User: The target is a DUF6894 domain-containing protein from Pararoseomonas indoligenes, or possibly one domain of it.

Target sequence: MARYFFDKFNSIEHVRDEVGLELPHRDAARQTSQVLLADMPRGKFPDGARREFVVDVRDELGLLIYTCRLSFVGRWLDHTVPPLGNRAVPASE

Starting nanobody, numbered sequentially: EVQLAESGGGLVEPGGSLRLSCAASGRTGSIYLMGWGRQAPGKQRELVATISRKGRTVYVDSVKGRFTISRDNAKNTVYLQMNSLKPEDTAVYYCNARTHDKGGRNKESWGQGTQVTVSS

A model of the two together, with the target as the first chain:
Amino acid sequence: MARYFFDKFNSIEHVRDEVGLELPHRDAARQTSQVLLADMPRGKFPDGARREFVVDVRDELGLLIYTCRLSFVGRWLDHTVPPLGNRAVPASE
Amino acid sequence: EVQLAESGGGLVEPGGSLRLSCAASGRTGSIYLMGWGRQAPGKQRELVATISRKGRTVYVDSVKGRFTISRDNAKNTVYLQMNSLKPEDTAVYYCNARTHDKGGRNKESWGQGTQVTVSS
Repeated sequence: MARYFFDKFNSIEHVRDEVGLELPHRDAARQTSQVLLADMPRGKFPDGARREFVVDVRDELGLLIYTCRLSFVGRWLDHTVPPLGNRAVPASE
Repeated sequence: EVQLAESGGGLVEPGGSLRLSCAASGRTGSIYLMGWGRQAPGKQRELVATISRKGRTVYVDSVKGRFTISRDNAKNTVYLQMNSLKPEDTAVYYCNARTHDKGGRNKESWGQGTQVTVSS
């Protein structure tokens, strides 16, 4: 048994876990972090938005032992930029 | 200030089943994780199953395939279905809840426990 701490980041805020969760081993902490990560997205993703969600696992010594990330990038594919320098102006995103 | 009330414990034979319930009251809207822990005589309390707000579950190896945690969000109630019970599952079972406050601090609440005894 050891205590593991689950810090969360959602692109804007960082929420430090000061209480932790008593778990039998580090693999249980990994599984818990992934469950917490999957719960973080809420609501709509705006068109063209990039969203990132991170859960970091710290042990009792304060060491970062596991990190997991979920990233969303949505874009329309009909904005393909020509691949060679035969264009006058490159497209912006 | 979440209050947790467990029920459903009892005496059961090896191989039997029990279903525990935990009703949460108070400031339940800030709960992000609930679970069940157990404490056998002379041992430290250990979490055995957790469930997130969206219903995602984690189990420790000793109960995988035998225990199922579930929740009824409308009733703010979490259940632990315990099948294929063994004498080593004998313990006081405690409901657990974790909340965030507006300052970003985590809080943990435990219920008062319900006894589960697995014996011939």

What is the site like?

Expert: It spans a helical face bearing Val35, Leu36 and Asp39, and a loop and strand running from Val15 through Asp17 and Val19 to Leu21. Swapped residues are always the binder's, and the residues they touch are the target's. All structures and binding effects here are computed, not measured.

User: Take R53K, R56P and R98K. Arg53 hydrogen-bonds through its backbone to Asp39, Arg56 salt-bridges Asp39, and Arg98 touches Gly20 and Leu21. Would this improve on the starting design?

Expert: No, a large predicted setback, with no reliable pose. Proline cannot make that salt bridge and may distort CDR2.

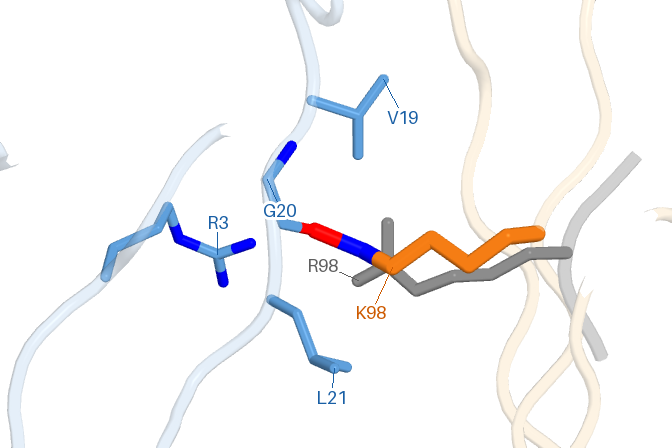
R98K beside target Arg3, Gly20 and Leu21, with the old side chain gray, the new one orange and target residues blue. Here and below, any dashes link polar atoms that lie close in one sampled model; the text goes by what most predictions agree on, which may be fewer bonds.

User: With Y32F and V58A, where Tyr32 rests on Leu36 and Val58 on Gln31 and Val35, is binding stronger or weaker?

Expert: Much weaker, as modelled, and the placement is uncertain. Alanine probably covers less of the helix.

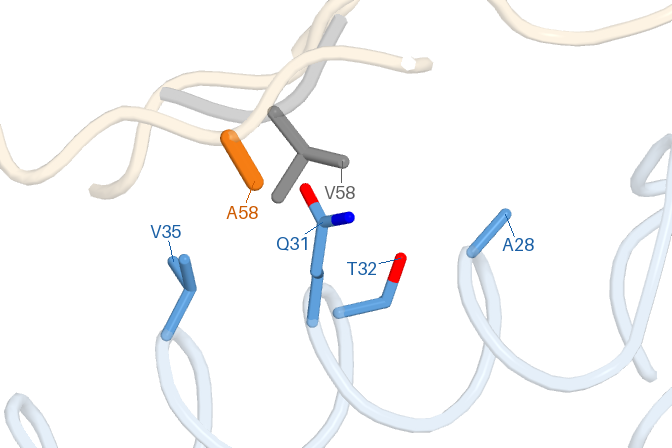
V58A beside target Gln31 and Val35.

User: Arg53 lies near the like-charged Arg42, and Asn106 hydrogen-bonds to Asp17. Do R53D and N106Q weaken or strengthen the association?

Expert: They are predicted to weaken it greatly, leaving no dependable pose. Aspartate might suit Arg42 yet repel Asp39.

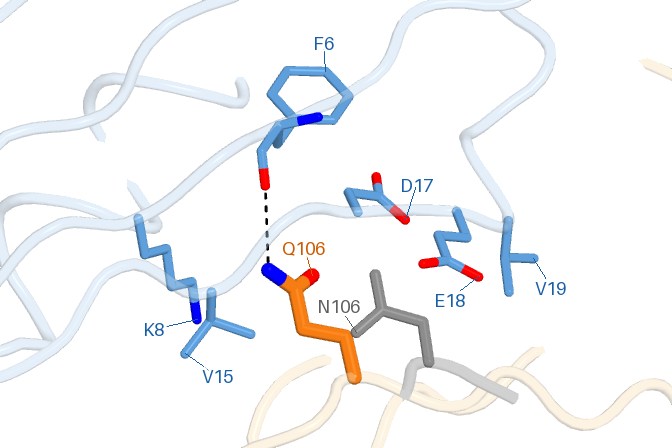
N106Q beside target Asp17 and Val19.

User: Are Y32W and H100L favourable? Tyr32 meets Leu36, and His100 hydrogen-bonds to Lys8.

Expert: Strongly unfavourable in the prediction, which finds no clear fit. Leucine cannot keep that bond, and tryptophan may be too bulky.

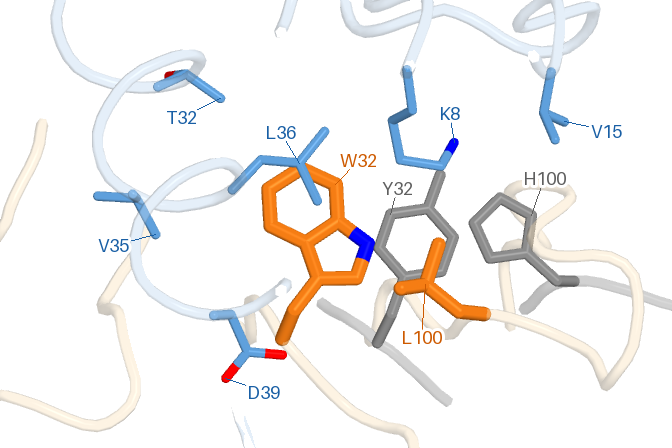
Y32W and H100L with target Lys8 and Leu36.

User: Arg56 lies against Val35 and Ala38 while pairing with Asp39; Tyr59 has no steady contact. Would R56T with Y59K be an improvement?

Expert: No, a major computed setback, without a settled pose. Threonine lacks arginine's reach and charge, which may matter.

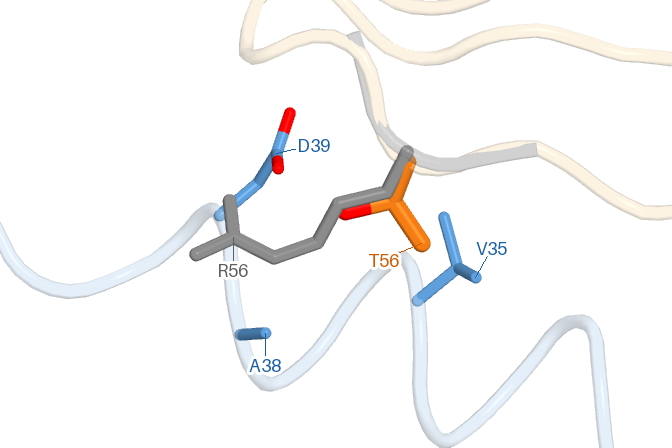
R56T overlaid on the earlier pose, near target Val35, Ala38 and Asp39.

User: Ser52 hydrogen-bonds to Asp39, and Glu108 grazes Val19, Gly20 and Leu21. Do S52L and E108M make a stronger or weaker binder?

Expert: A far weaker one is expected, and its position is unresolved. Leucine removes the hydroxyl serving Asp39, a plausible cause.

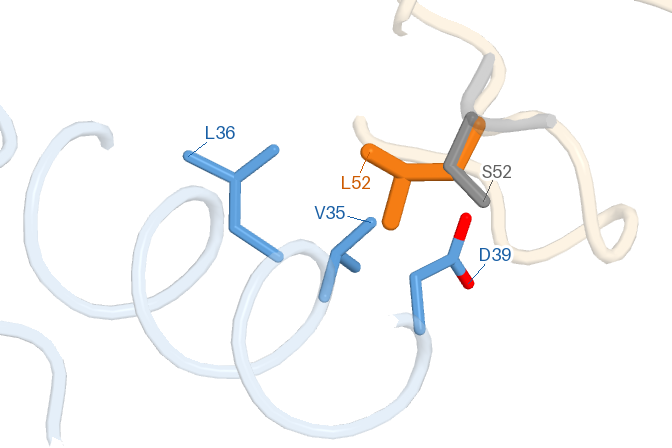
S52L overlaid on the earlier pose, near target Val35 and Asp39.

User: What do Y32I and R98I do to the association? Tyr32 covers Leu36, and Arg98 touches Leu21 and bonds to Gly20's backbone.

Expert: They weaken it sharply in the model, with no trustworthy pose. Branched isoleucine may fit poorly at either position.

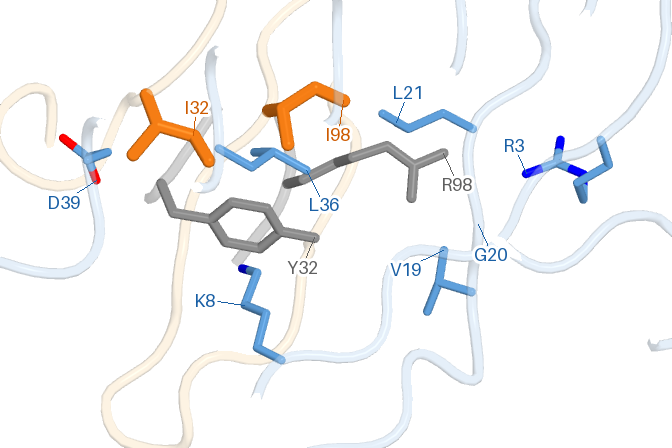
R98I and Y32I with target Gly20, Leu21 and Leu36.

User: Is Y32R with T57I favourable? Tyr32 sits on Leu36, while Thr57 only brushes Val35.

Expert: Very unfavourable, as predicted, with no convincing fit. A charged side chain is probably a poor partner for Leu36.

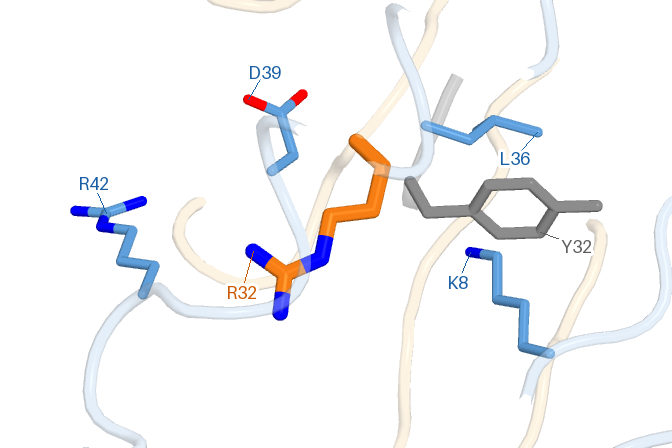
Y32R beside target Lys8, Leu36 and Arg42.

User: Would Y32F, S52M and K54R improve things? Tyr32 touches Leu36, Ser52 bonds to Asp39, and Lys54 bonds to Asp39 and Pro41's backbone.

Expert: No, a large modelled setback, with the pose in doubt. Two hydroxyls disappear, and losing the one facing Asp39 may be costly.

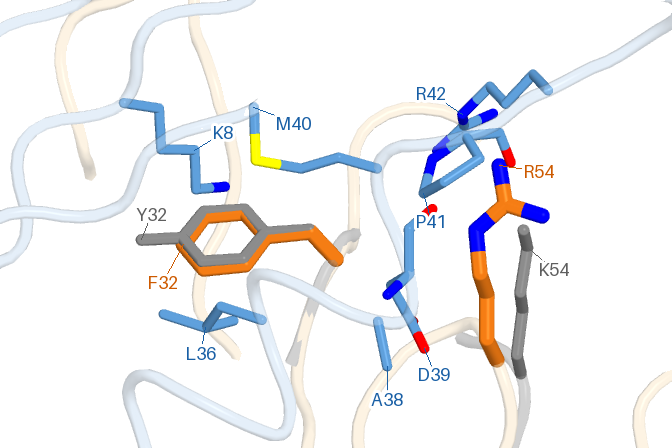
K54R and Y32F overlaid on the earlier pose, near target Leu36, Asp39 and Pro41.

User: Tyr32 leans on Leu36, and Leu33 skims Leu21 and Leu36. Is the design with Y32Q and L33A stronger or weaker?

Expert: Far weaker by prediction, and it cannot be placed reliably. Both swaps shed hydrophobic surface that probably shelters those leucines.

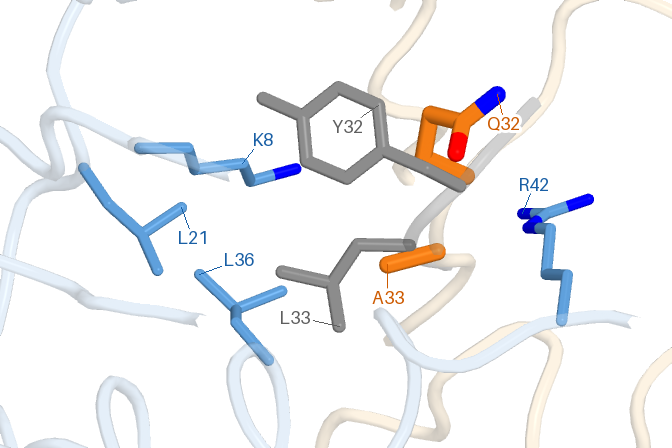
Y32Q and L33A overlaid on the earlier pose, near target Leu21 and Leu36.

User: Arg98 touches Gly20 and Leu21 near the like-charged Arg3, and Gly104 grazes Val15 and Arg16. Do R98M and G104K weaken or strengthen the association?

Expert: They strengthen it in the prediction, making this the best design so far. Met98 lies against Val19 and Leu21, and Lys104 against Val15. Methionine probably helps by dropping the charge near Arg3 while staying flexible, unlike isoleucine, though either swap could be responsible.

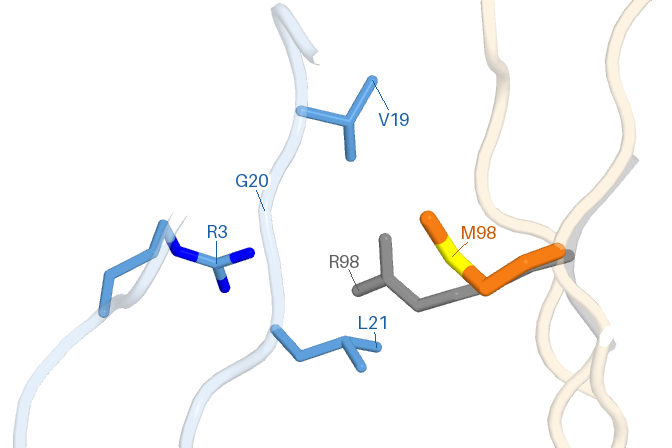
R98M beside target Arg3, Val19 and Leu21.

User: On that new background, are R56T and T57R favourable? Arg56 lies along Val35 and Ala38, and Thr57 just reaches Val35.

Expert: Strongly unfavourable, as computed, with no credible pose. An arginine next door apparently cannot stand in for Arg56.

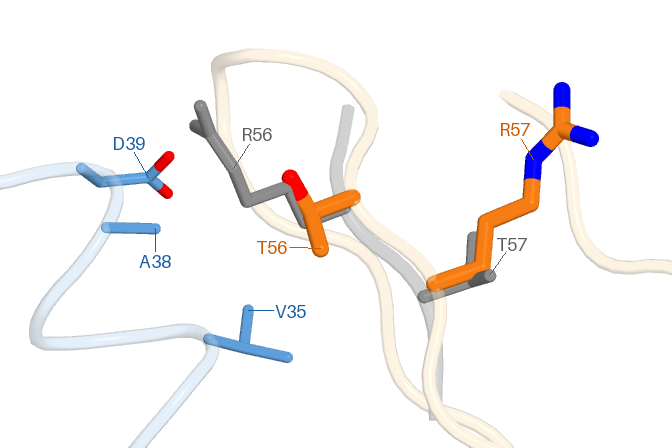
R56T and T57R with target Val35, Ala38 and Asp39.

User: Leu33 lightly touches Leu21, Thr32 and Leu36, while Ser52 and Arg53's backbone bond to Asp39. Would L33I, S52Y and R53P beat the best design so far?

Expert: No, a severe predicted setback, and the placement is unclear. Tyrosine keeps a hydroxyl but is probably too large for serine's spot.

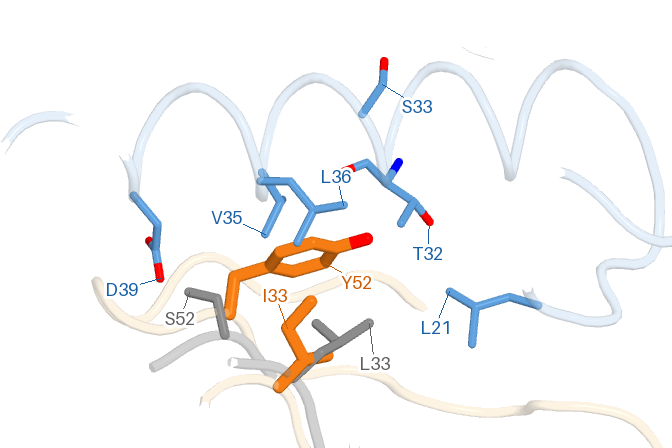
S52Y and L33I overlaid on the earlier pose, near target Val35, Leu36 and Asp39.

User: Ser52 bonds to Asp39; Asn106 touches Val19 and bonds to Asp17 and Glu18's backbone. Do S52T and N106V give a stronger or weaker binder?

Expert: A stronger one, as modelled, so both are carried forward. Thr52 keeps the Asp39 bond and adds packing against Val35 and Asp39. Val106 gives up its hydrogen bonds but still rests on Asp17 and Val19. Compact side chains with extra nonpolar surface seem to suit both places.

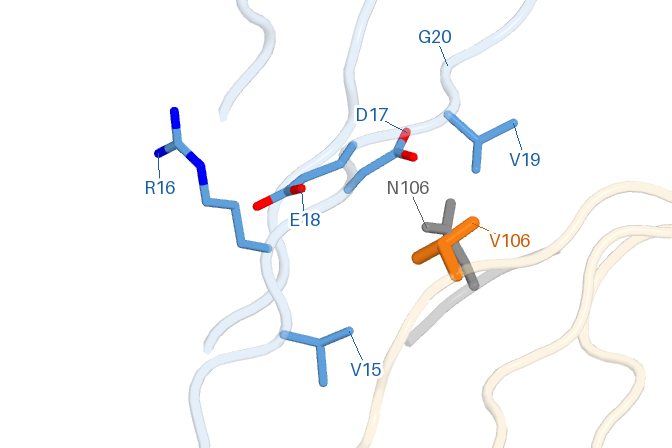
N106V beside target Asp17, Glu18 and Val19.

User: Tyr32 contacts Leu36, Tyr59 nothing steadily, and Glu108 now rests on Val19. How do Y32N, Y59N and E108A affect the association?

Expert: They are expected to weaken it greatly, and no firm pose emerges. The shorter side chains may leave Leu36 and Val19 exposed.

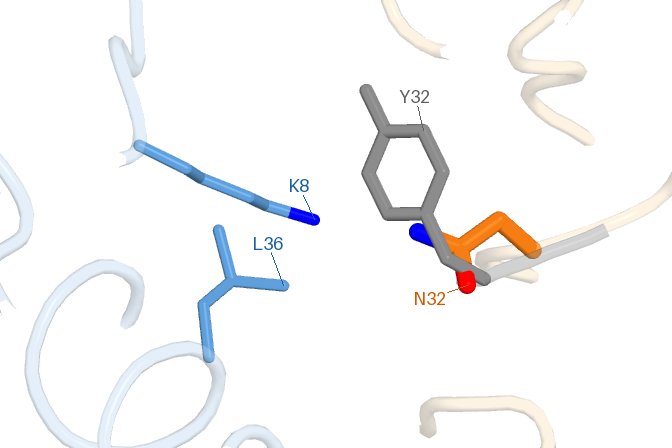
Y32N beside target Lys8 and Leu36.

User: Are L33F and T52I favourable? Leu33 brushes Leu21 and Leu36, and Thr52 touches Val35 and bonds to Asp39.

Expert: Very unfavourable in the model, with an uncertain fit. Isoleucine branches like threonine but cannot bond to Asp39, and phenylalanine may crowd the interface.

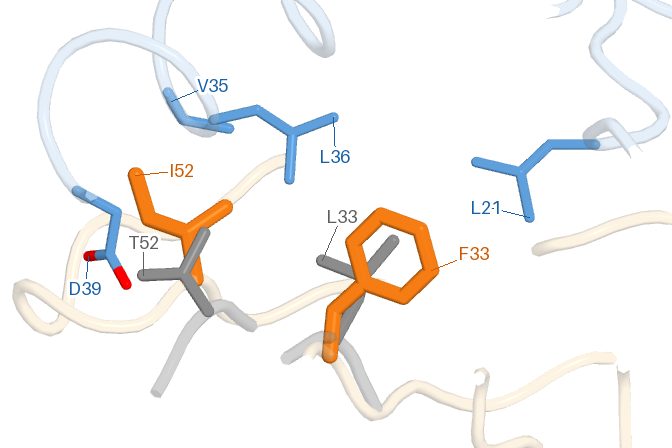
T52I and L33F overlaid on the earlier pose, near target Leu21, Leu36 and Asp39.

User: Met34 has no steady contact, Arg53 bonds to Asp39 near Arg42, and Lys54 bonds to Asp39 and Pro41. Would M34S, R53P and K54R be an improvement?

Expert: Yes, a predicted improvement, and all three are kept. Arg54 preserves those bonds, Pro53 only grazes Asp39 and Arg42, and binder Leu33 now settles on Leu36. Proline may relieve repulsion from Arg42; Ser34 has no steady contact to explain any role. R53P and K54R each appeared in a losing design, but alongside bulky swaps at position 52.

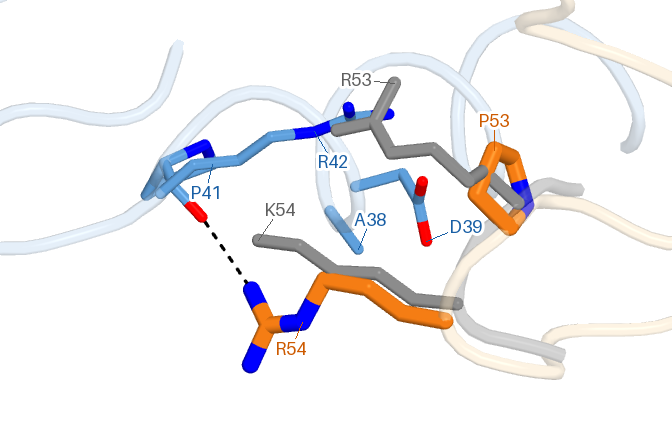
K54R and R53P with target Asp39, Pro41 and Arg42.

User: Arg56 lies on Val35 and Ala38, and Val58 on Gln31 and Val35. With R56N and V58I, is the binder stronger or weaker?

Expert: Weaker, by prediction, so neither stays. Asn56 keeps Val35 but loses Ala38, while Ile58 adds Thr32. The lost reach may outweigh that extra contact.

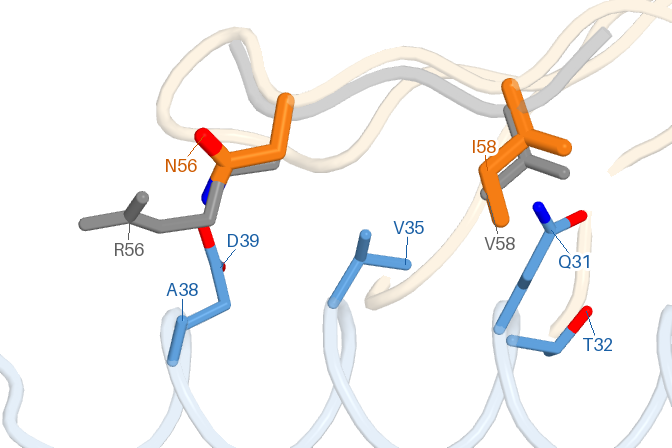
V58I and R56N with target Thr32, Val35 and Ala38.

User: Which design is best overall?

Expert: The one carrying M34S, S52T, R53P, K54R, R98M, G104K and N106V. It is predicted to bind far better than the start, with a confidently modelled interface.

Final sequence: EVQLAESGGGLVEPGGSLRLSCAASGRTGSIYLSGWGRQAPGKQRELVATITPRGRTVYVDSVKGRFTISRDNAKNTVYLQMNSLKPEDTAVYYCNAMTHDKGKRVKESWGQGTQVTVSS

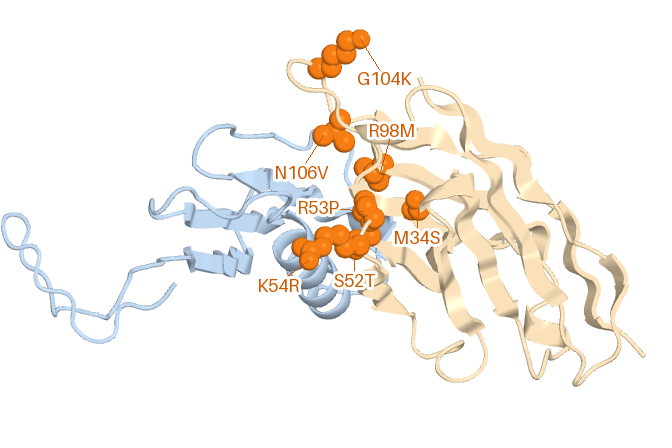
The whole final complex, with the target pale blue, the binder pale orange and the changed side chains as orange spheres.

User: What does this target want from a binder?

Expert: Swaps always came in groups, so single-position lessons are inferences. Against the target's helix, the predictions favour a small hydroxyl side chain at binder position 52, with Thr52 and Arg54's backbone bonding to Asp39. Binder Arg56 and Val58 cover Val35, while Tyr32 and Leu33 cover Leu36.

Against the target's Val19 and Leu21, they favour uncharged packing from binder Met98 and Val106, supported by Leu47 and Glu108. Binder His100 rests on target Val15, and Arg105 salt-bridges target Glu18.

They argue against bulk or a missing hydroxyl at position 52, and against replacing Tyr32 or Arg56, since every design that did so lost ground. Positive charges close to the target's Arg3 and Arg42 also look best avoided.